# Side-chain changes at a nanobody interface with a fungal osmotin

A loop-borne tryptophan marked the site examined on the target, an osmotin (thaumatin-like protein) from Pleosporales. Nearby strands presented acidic, small polar and aromatic side chains to the binder, a nanobody. All structures and binding effects described here were computed predictions, not measurements.

Target sequence: MFSRGFFGAVALQSLIASALAGQAIINNHCGYDVTVLSTATNAQTTLNAGGTHTEPLSGQASLKIAKDPSLLWAHGITQFEYSVTNTLWYDISLIDCANGQDGSGCPGHDGGIKLEASGGNCKVAHCPANAYCPEQAYWVWNDDKATKSCEDGQAGGDVTMTLCSGGGQKRSVAGRIAY

Starting nanobody: QVQLQESGGGLVQAGGSLTLSCAVSGLTFDFYIIGWFRQAPGKEREFVAAINGGVGTTYYTDSVKGRFTISRDNAKNTVFLQMNSLKPEDTAVYYCAARRFSGRFDPYYPESYAYWGQGTQVTVSS

Numbering ran sequentially along each chain, without an antibody scheme. Initially, the binder's CDR1 lay against target W89 and CDR2 met target Q60. In CDR3, R100 formed salt bridges with target E81 and D91 and touched the loop tryptophan, W141. Each step changed the best design so far, called the parent.

## 1. F31M, G103V, F105D and Y108E

In CDR1, F31 rested against target E81, Y82, S83, W89, Y90 and T147, whereas the three CDR3 residues had no stable contacts. The modelled interface improved, and the variant became the parent. M31 gave up target Y90 and T147, while binder D30 gained a backbone hydrogen bond to target S83. Flexible methionine may have let the loop settle, although the CDR3 changes, still without stable contacts, could also have contributed.

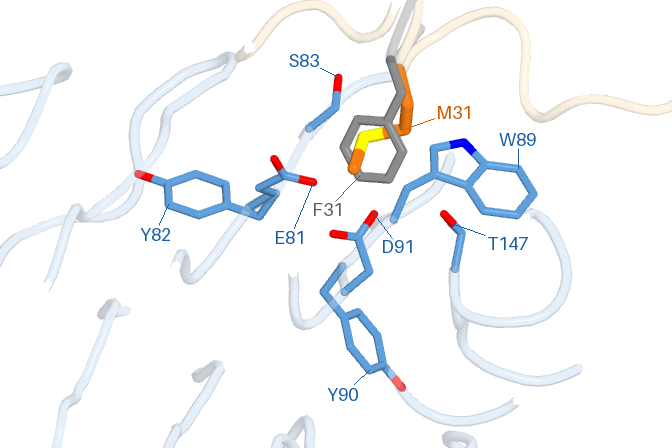
F31M near target Y82, S83 and W89, with the old side chain gray, the new one orange and target residues blue. In every panel, a dashed line is a polar contact in that particular model; a bond that most other predictions lack is treated as absent in the text.

## 2. G54R

G54 in CDR2 only grazed target Q60, S83 and T85. With arginine there, the design was expected to be a far weaker binder. R54 hydrogen-bonded to the backbone of target G59 and V84, but binder T28, D30 and V55 each lost a packing contact. Accommodating the long side chain probably disturbed them.

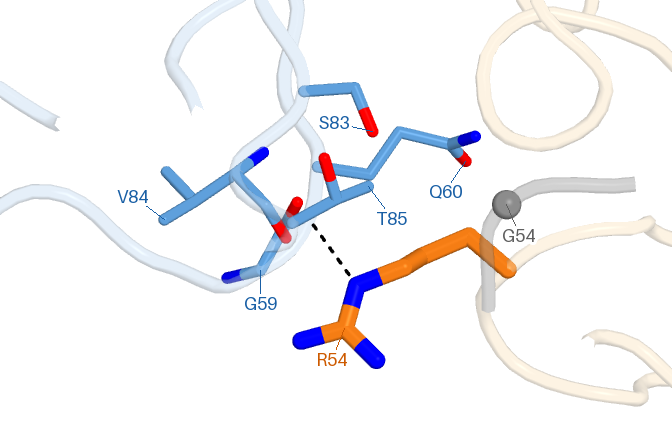
G54R beside target G59, Q60 and V84.

## 3. M31H, N52I, V55G and T57I

Binder M31 covered target E81, Y82, S83 and W89. In CDR2, N52 hydrogen-bonded to target Q60, V55 touched target G59 and Q60, and T57 had no lasting partner. The variant came out far behind in the prediction. It could not be placed reliably, perhaps because two supports for target Q60 went at once.

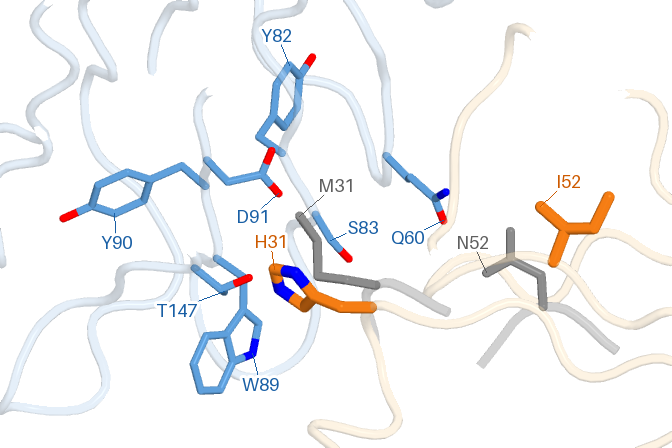
M31H and N52I with target Q60, Y82 and W89.

## 4. N52K, G54A, F101A and Y115W

Binder N52 and G54 adjoined target Q60. In CDR3, F101 lay on target Q60, A61 and E81, and Y115 met target W141, N142 and D144. This combination underperformed badly in silico. No dependable pose emerged, so loss of the F101 ring was only one plausible cause.

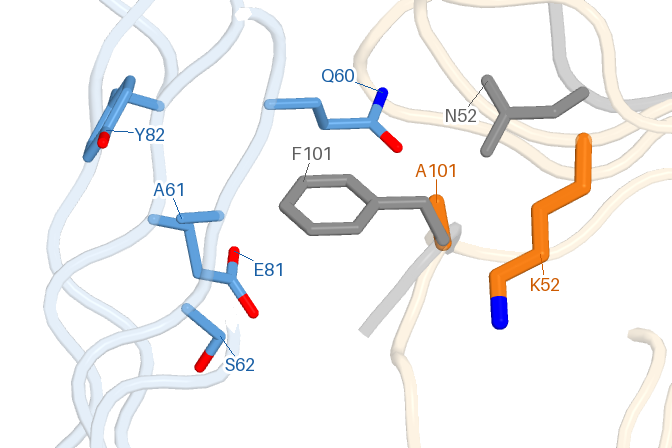
F101A and N52K, overlaid on the parent's pose, near target Q60, A61 and E81.

## 5. D30S, V55G, S102G and A114S

D30 hydrogen-bonded to target Q60, S83 and T85, and S102 in CDR3 to target K64 and E81. Binder V55 touched target G59 and Q60, and A114 touched target W141. The modelled interface deteriorated sharply, leaving the binding geometry uncertain. Trimming several contacting side chains may have removed too much support.

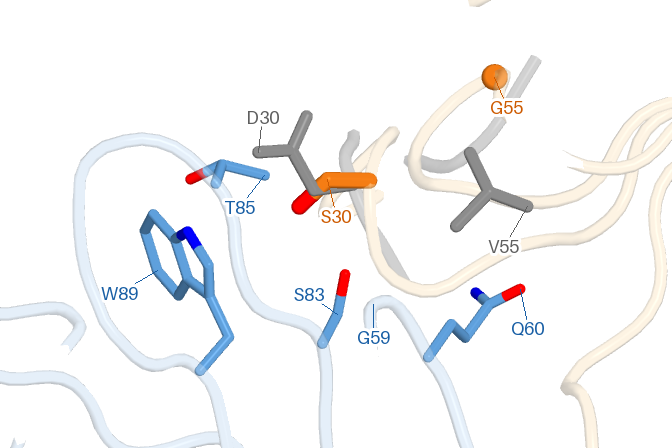
D30S and V55G with target G59, Q60, T85 and W89.

## 6. Y32D, G54R, F101Y and R104N

Y32 hydrogen-bonded to target D144, binder G54 and F101 bordered target Q60, and R104 engaged target W73 and A74. A much weaker binder was predicted, with no trustworthy pose. G54R had already been unfavorable alone, and D32 may also have been repelled by target D144.

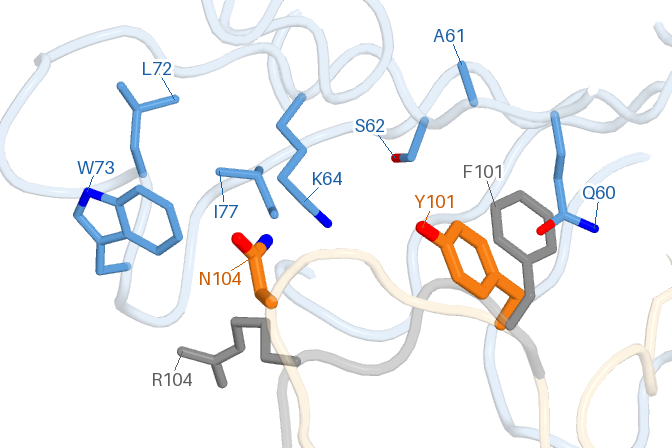
F101Y and R104N, overlaid on the parent's pose, near target Q60, A61 and W73.

## 7. T28E, D30H, G54N and S102Q

T28 touched target W89 and T147, binder D30 and G54 lay by target Q60, S83 and T85, and S102 bonded to target K64 and E81. The prediction put this variant far behind. New hydrogen bonds joined H30 to target W89 and N54 to target G59 and S83, but Q102 lacked the backbone bond to target K64. Binder E28, M31 and V55 also lost packing, suggesting that larger side chains spoiled the fit.

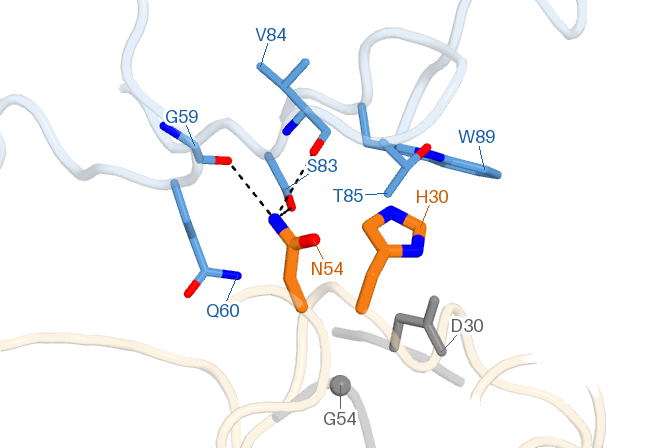
D30H and G54N among target G59, S83, T85 and W89.

## 8. Y115H

Y115 leaned on target W141 and N142 and hydrogen-bonded to target D144. Histidine performed about equally in silico, and the parent was kept. H115 retained only the contact with target N142, implying that tyrosine's other interactions contributed little.

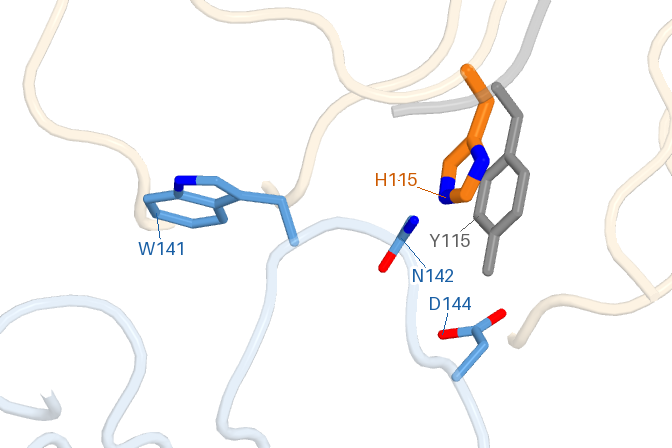
Y115H beside target W141, N142 and D144.

## 9. V55I

V55 sat against target G59 and Q60. The variant drew roughly level in the prediction and was not adopted. I55 kept both partners, while binder T28, R104 and Y115 each lost a contact. The extra methylene apparently offered no net benefit.

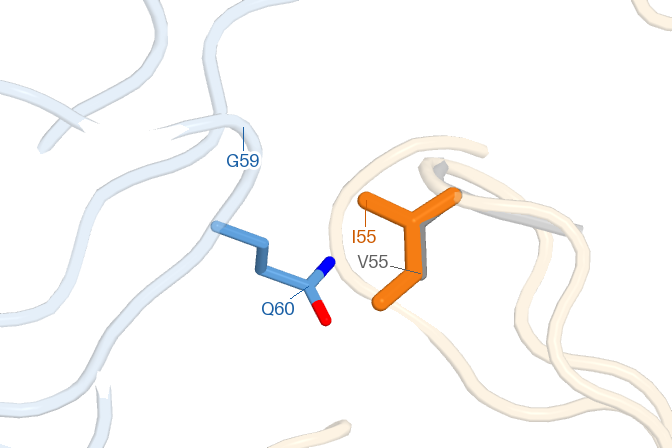
V55I against target G59 and Q60.

## 10. D30E

D30 bonded to target Q60 and S83 through its backbone and to target T85 through its side chain, and also touched target W89. The glutamate variant outperformed the parent in silico and replaced it. E30 kept the backbone bonds and packing but lost the bond to target T85, while binder Y32 gained one to the backbone of target W141. With charge unchanged, the extra length may have let CDR1 sit more favorably.

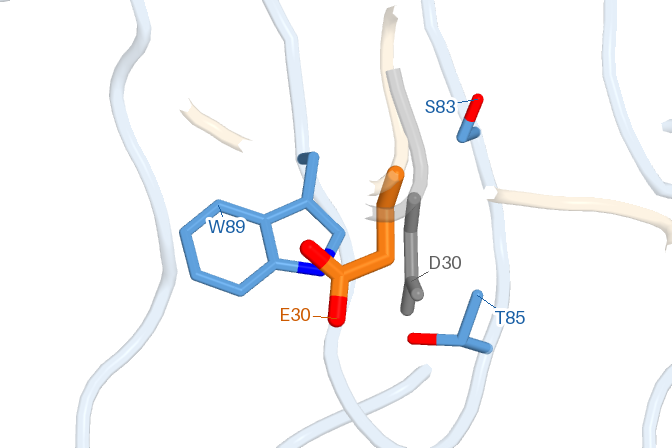
D30E with target S83, T85 and W89.

## 11. V103E, Y109E, A114F and Y115R

Within CDR3, A114 and Y115 both touched target W141, while V103 and Y109 had no persistent partners. This variant was expected to be a stronger binder and became the parent. F114 and R115 both lay against target W141, and binder R104 gained a hydrogen bond to the backbone of target L72. Aromatic and cationic groups suit an indole ring, which could explain the gain. The two glutamates made no stable contacts, but their contribution could not be separated.

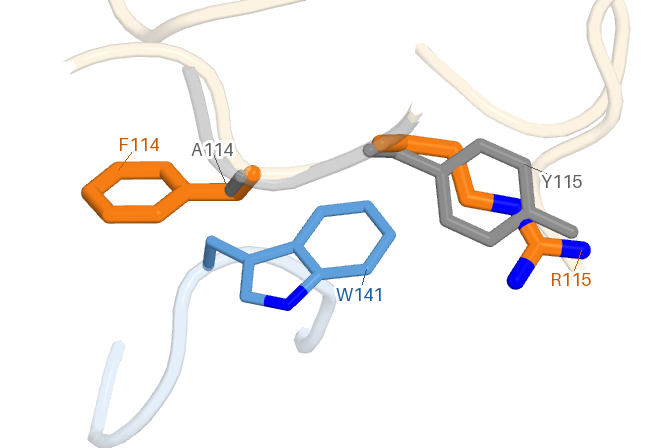
A114F and Y115R beside target W141.

## 12. L27W, F101D, S102N and F114W

L27 in CDR1 skimmed target D144, binder F101 and S102 both contacted target E81, and F114 met target W141. The modelled interface deteriorated severely, and no reliable arrangement was found. Placing aspartate near acidic target E81 was a likely, though not isolated, cause.

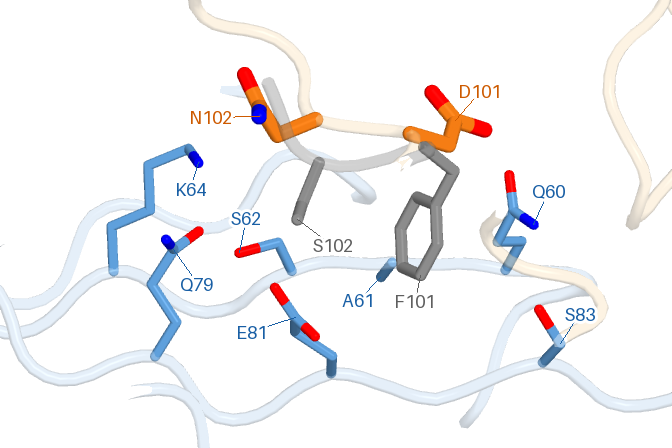
F101D and S102N, overlaid on the parent's pose, near target Q60, K64 and E81.

## 13. E30D, M31F, G54A and V55L

Binder E30 and M31 shared target W89, with E30 also bonding to target Q60 and S83, while binder G54 and V55 bordered target Q60. The design fell far behind in the prediction. F31 recovered its broad packing, but D30 lacked the backbone bond to target S83, and binder S102 lost packing with target E81. Contacts at A54 and L55 changed little. Reversing two earlier CDR1 changes probably contributed, since glutamate had beaten aspartate on its own.

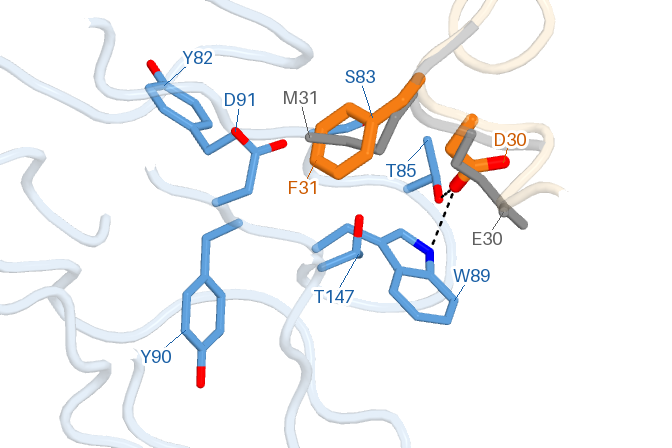
E30D and M31F with target S83, T85, W89 and Y90.

## 14. Y32H, V55T, F101Y and S102G

Y32 bonded to target W141 and D144, V55 touched target G59 and Q60, and binder F101 and S102 shared target E81. In silico, the variant underperformed by a wide margin. Y101 added hydrogen bonds to the backbone of target A61 and Y82, but H32 lost both of tyrosine's bonds, T55 left target G59, and G102 no longer reached target E81. These losses plausibly outweighed the additions.

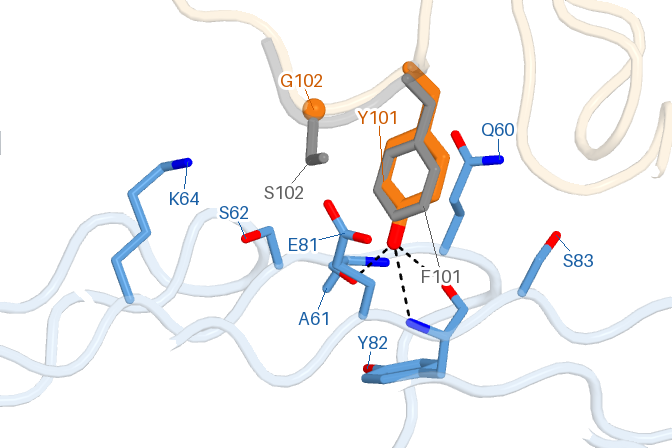
F101Y and S102G near target A61, K64, E81 and Y82.

## 15. N52S, S102K, F114M and R115Y

N52 bonded to target Q60 and S102 to target K64 and E81, while binder F114 and R115 lay on target W141. Predicted binding was much weaker. The pose shifted, with K102 leaving target E81 for W141, S52 losing its hydrogen bond and Y115 scarcely reaching target W141. Despite its complementary charge, lysine may have been too long to take serine's place.

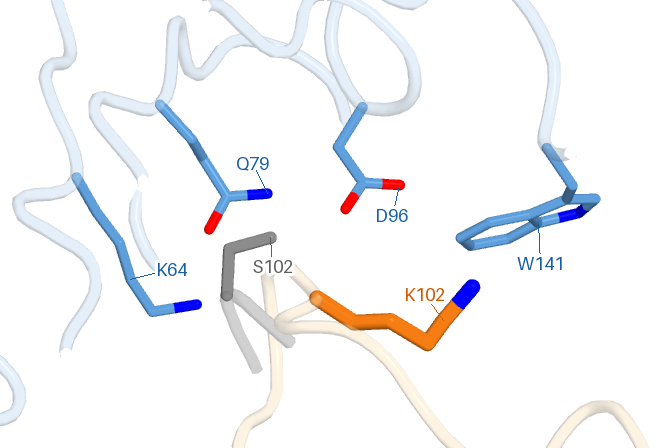
S102K, with the parent overlaid on the new pose, near target K64, Q79, D96 and W141.

## 16. L27V, G54I, V55T and F114H

L27 brushed target D144, binder G54 and V55 adjoined target Q60, and F114 contacted target W141. The variant came out behind in the prediction. V27 and I54 packed against target D144 and Q60, respectively, and H114 stayed on target W141. However, T55 lost target G59 and binder R104 lost its bond to target L72. The contacts did not single out a cause.

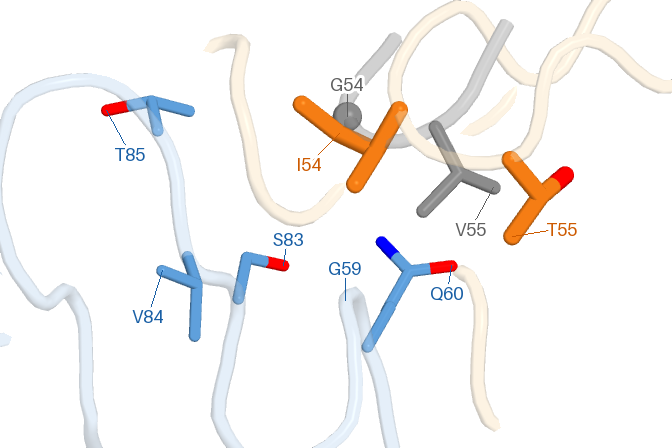
G54I and V55T beside target G59, Q60 and T85.

## 17. F101T

The F101 ring spanned target Q60, A61 and E81. With threonine alone substituted, the modelled interface deteriorated greatly. T101 reached only target Q60, and a new bond from binder R104 to the backbone of target W73 did not compensate. This strand surface appeared to need a broad side chain.

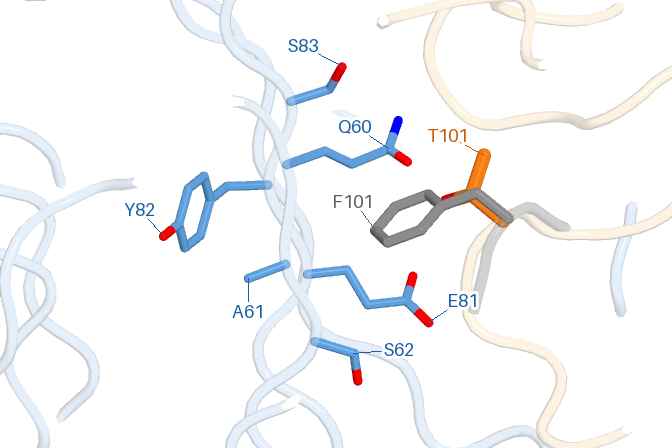
F101T with target Q60, A61 and E81.

## What the target favored

The best design arose at step 11 and was expected to be a far stronger binder than the start. It carried D30E, F31M, G103E, F105D, Y108E, Y109E, A114F and Y115R.

Final nanobody: QVQLQESGGGLVQAGGSLTLSCAVSGLTFEMYIIGWFRQAPGKEREFVAAINGGVGTTYYTDSVKGRFTISRDNAKNTVFLQMNSLKPEDTAVYYCAARRFSERDDPEEPESYFRWGQGTQVTVSS

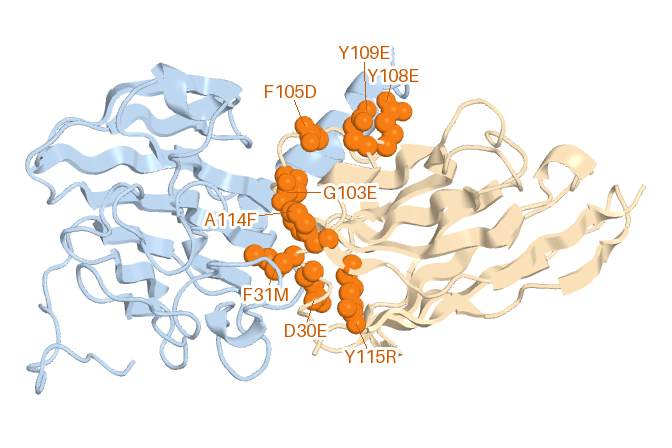
The final complex, with the target pale blue, the binder pale orange and side chains differing from the start as orange spheres.

The predictions favored a CDR3 gathered around target E81, with a positive charge at binder position 100 (never varied), phenylalanine at 101 and a small hydrogen-bonding serine at 102. Binder R104 held the target backbone at L72 and A74. Aromatic F114 and cationic R115 suited target W141, although histidine had been tolerated in place of tyrosine at 115.

In CDR1, the preferred combination was glutamate at 30 and methionine at 31 against target W89, with tyrosine at 32 bonding to target W141 and D144. CDR2 fared best with asparagine at 52, glycine at 54 and valine or isoleucine at 55, all near target Q60. The predictions disfavored arginine at 54 and threonine at 101 individually, as well as every combination that replaced G54, F101 or S102. Extra hydrogen bonds did not rescue variants that gave up the existing fit.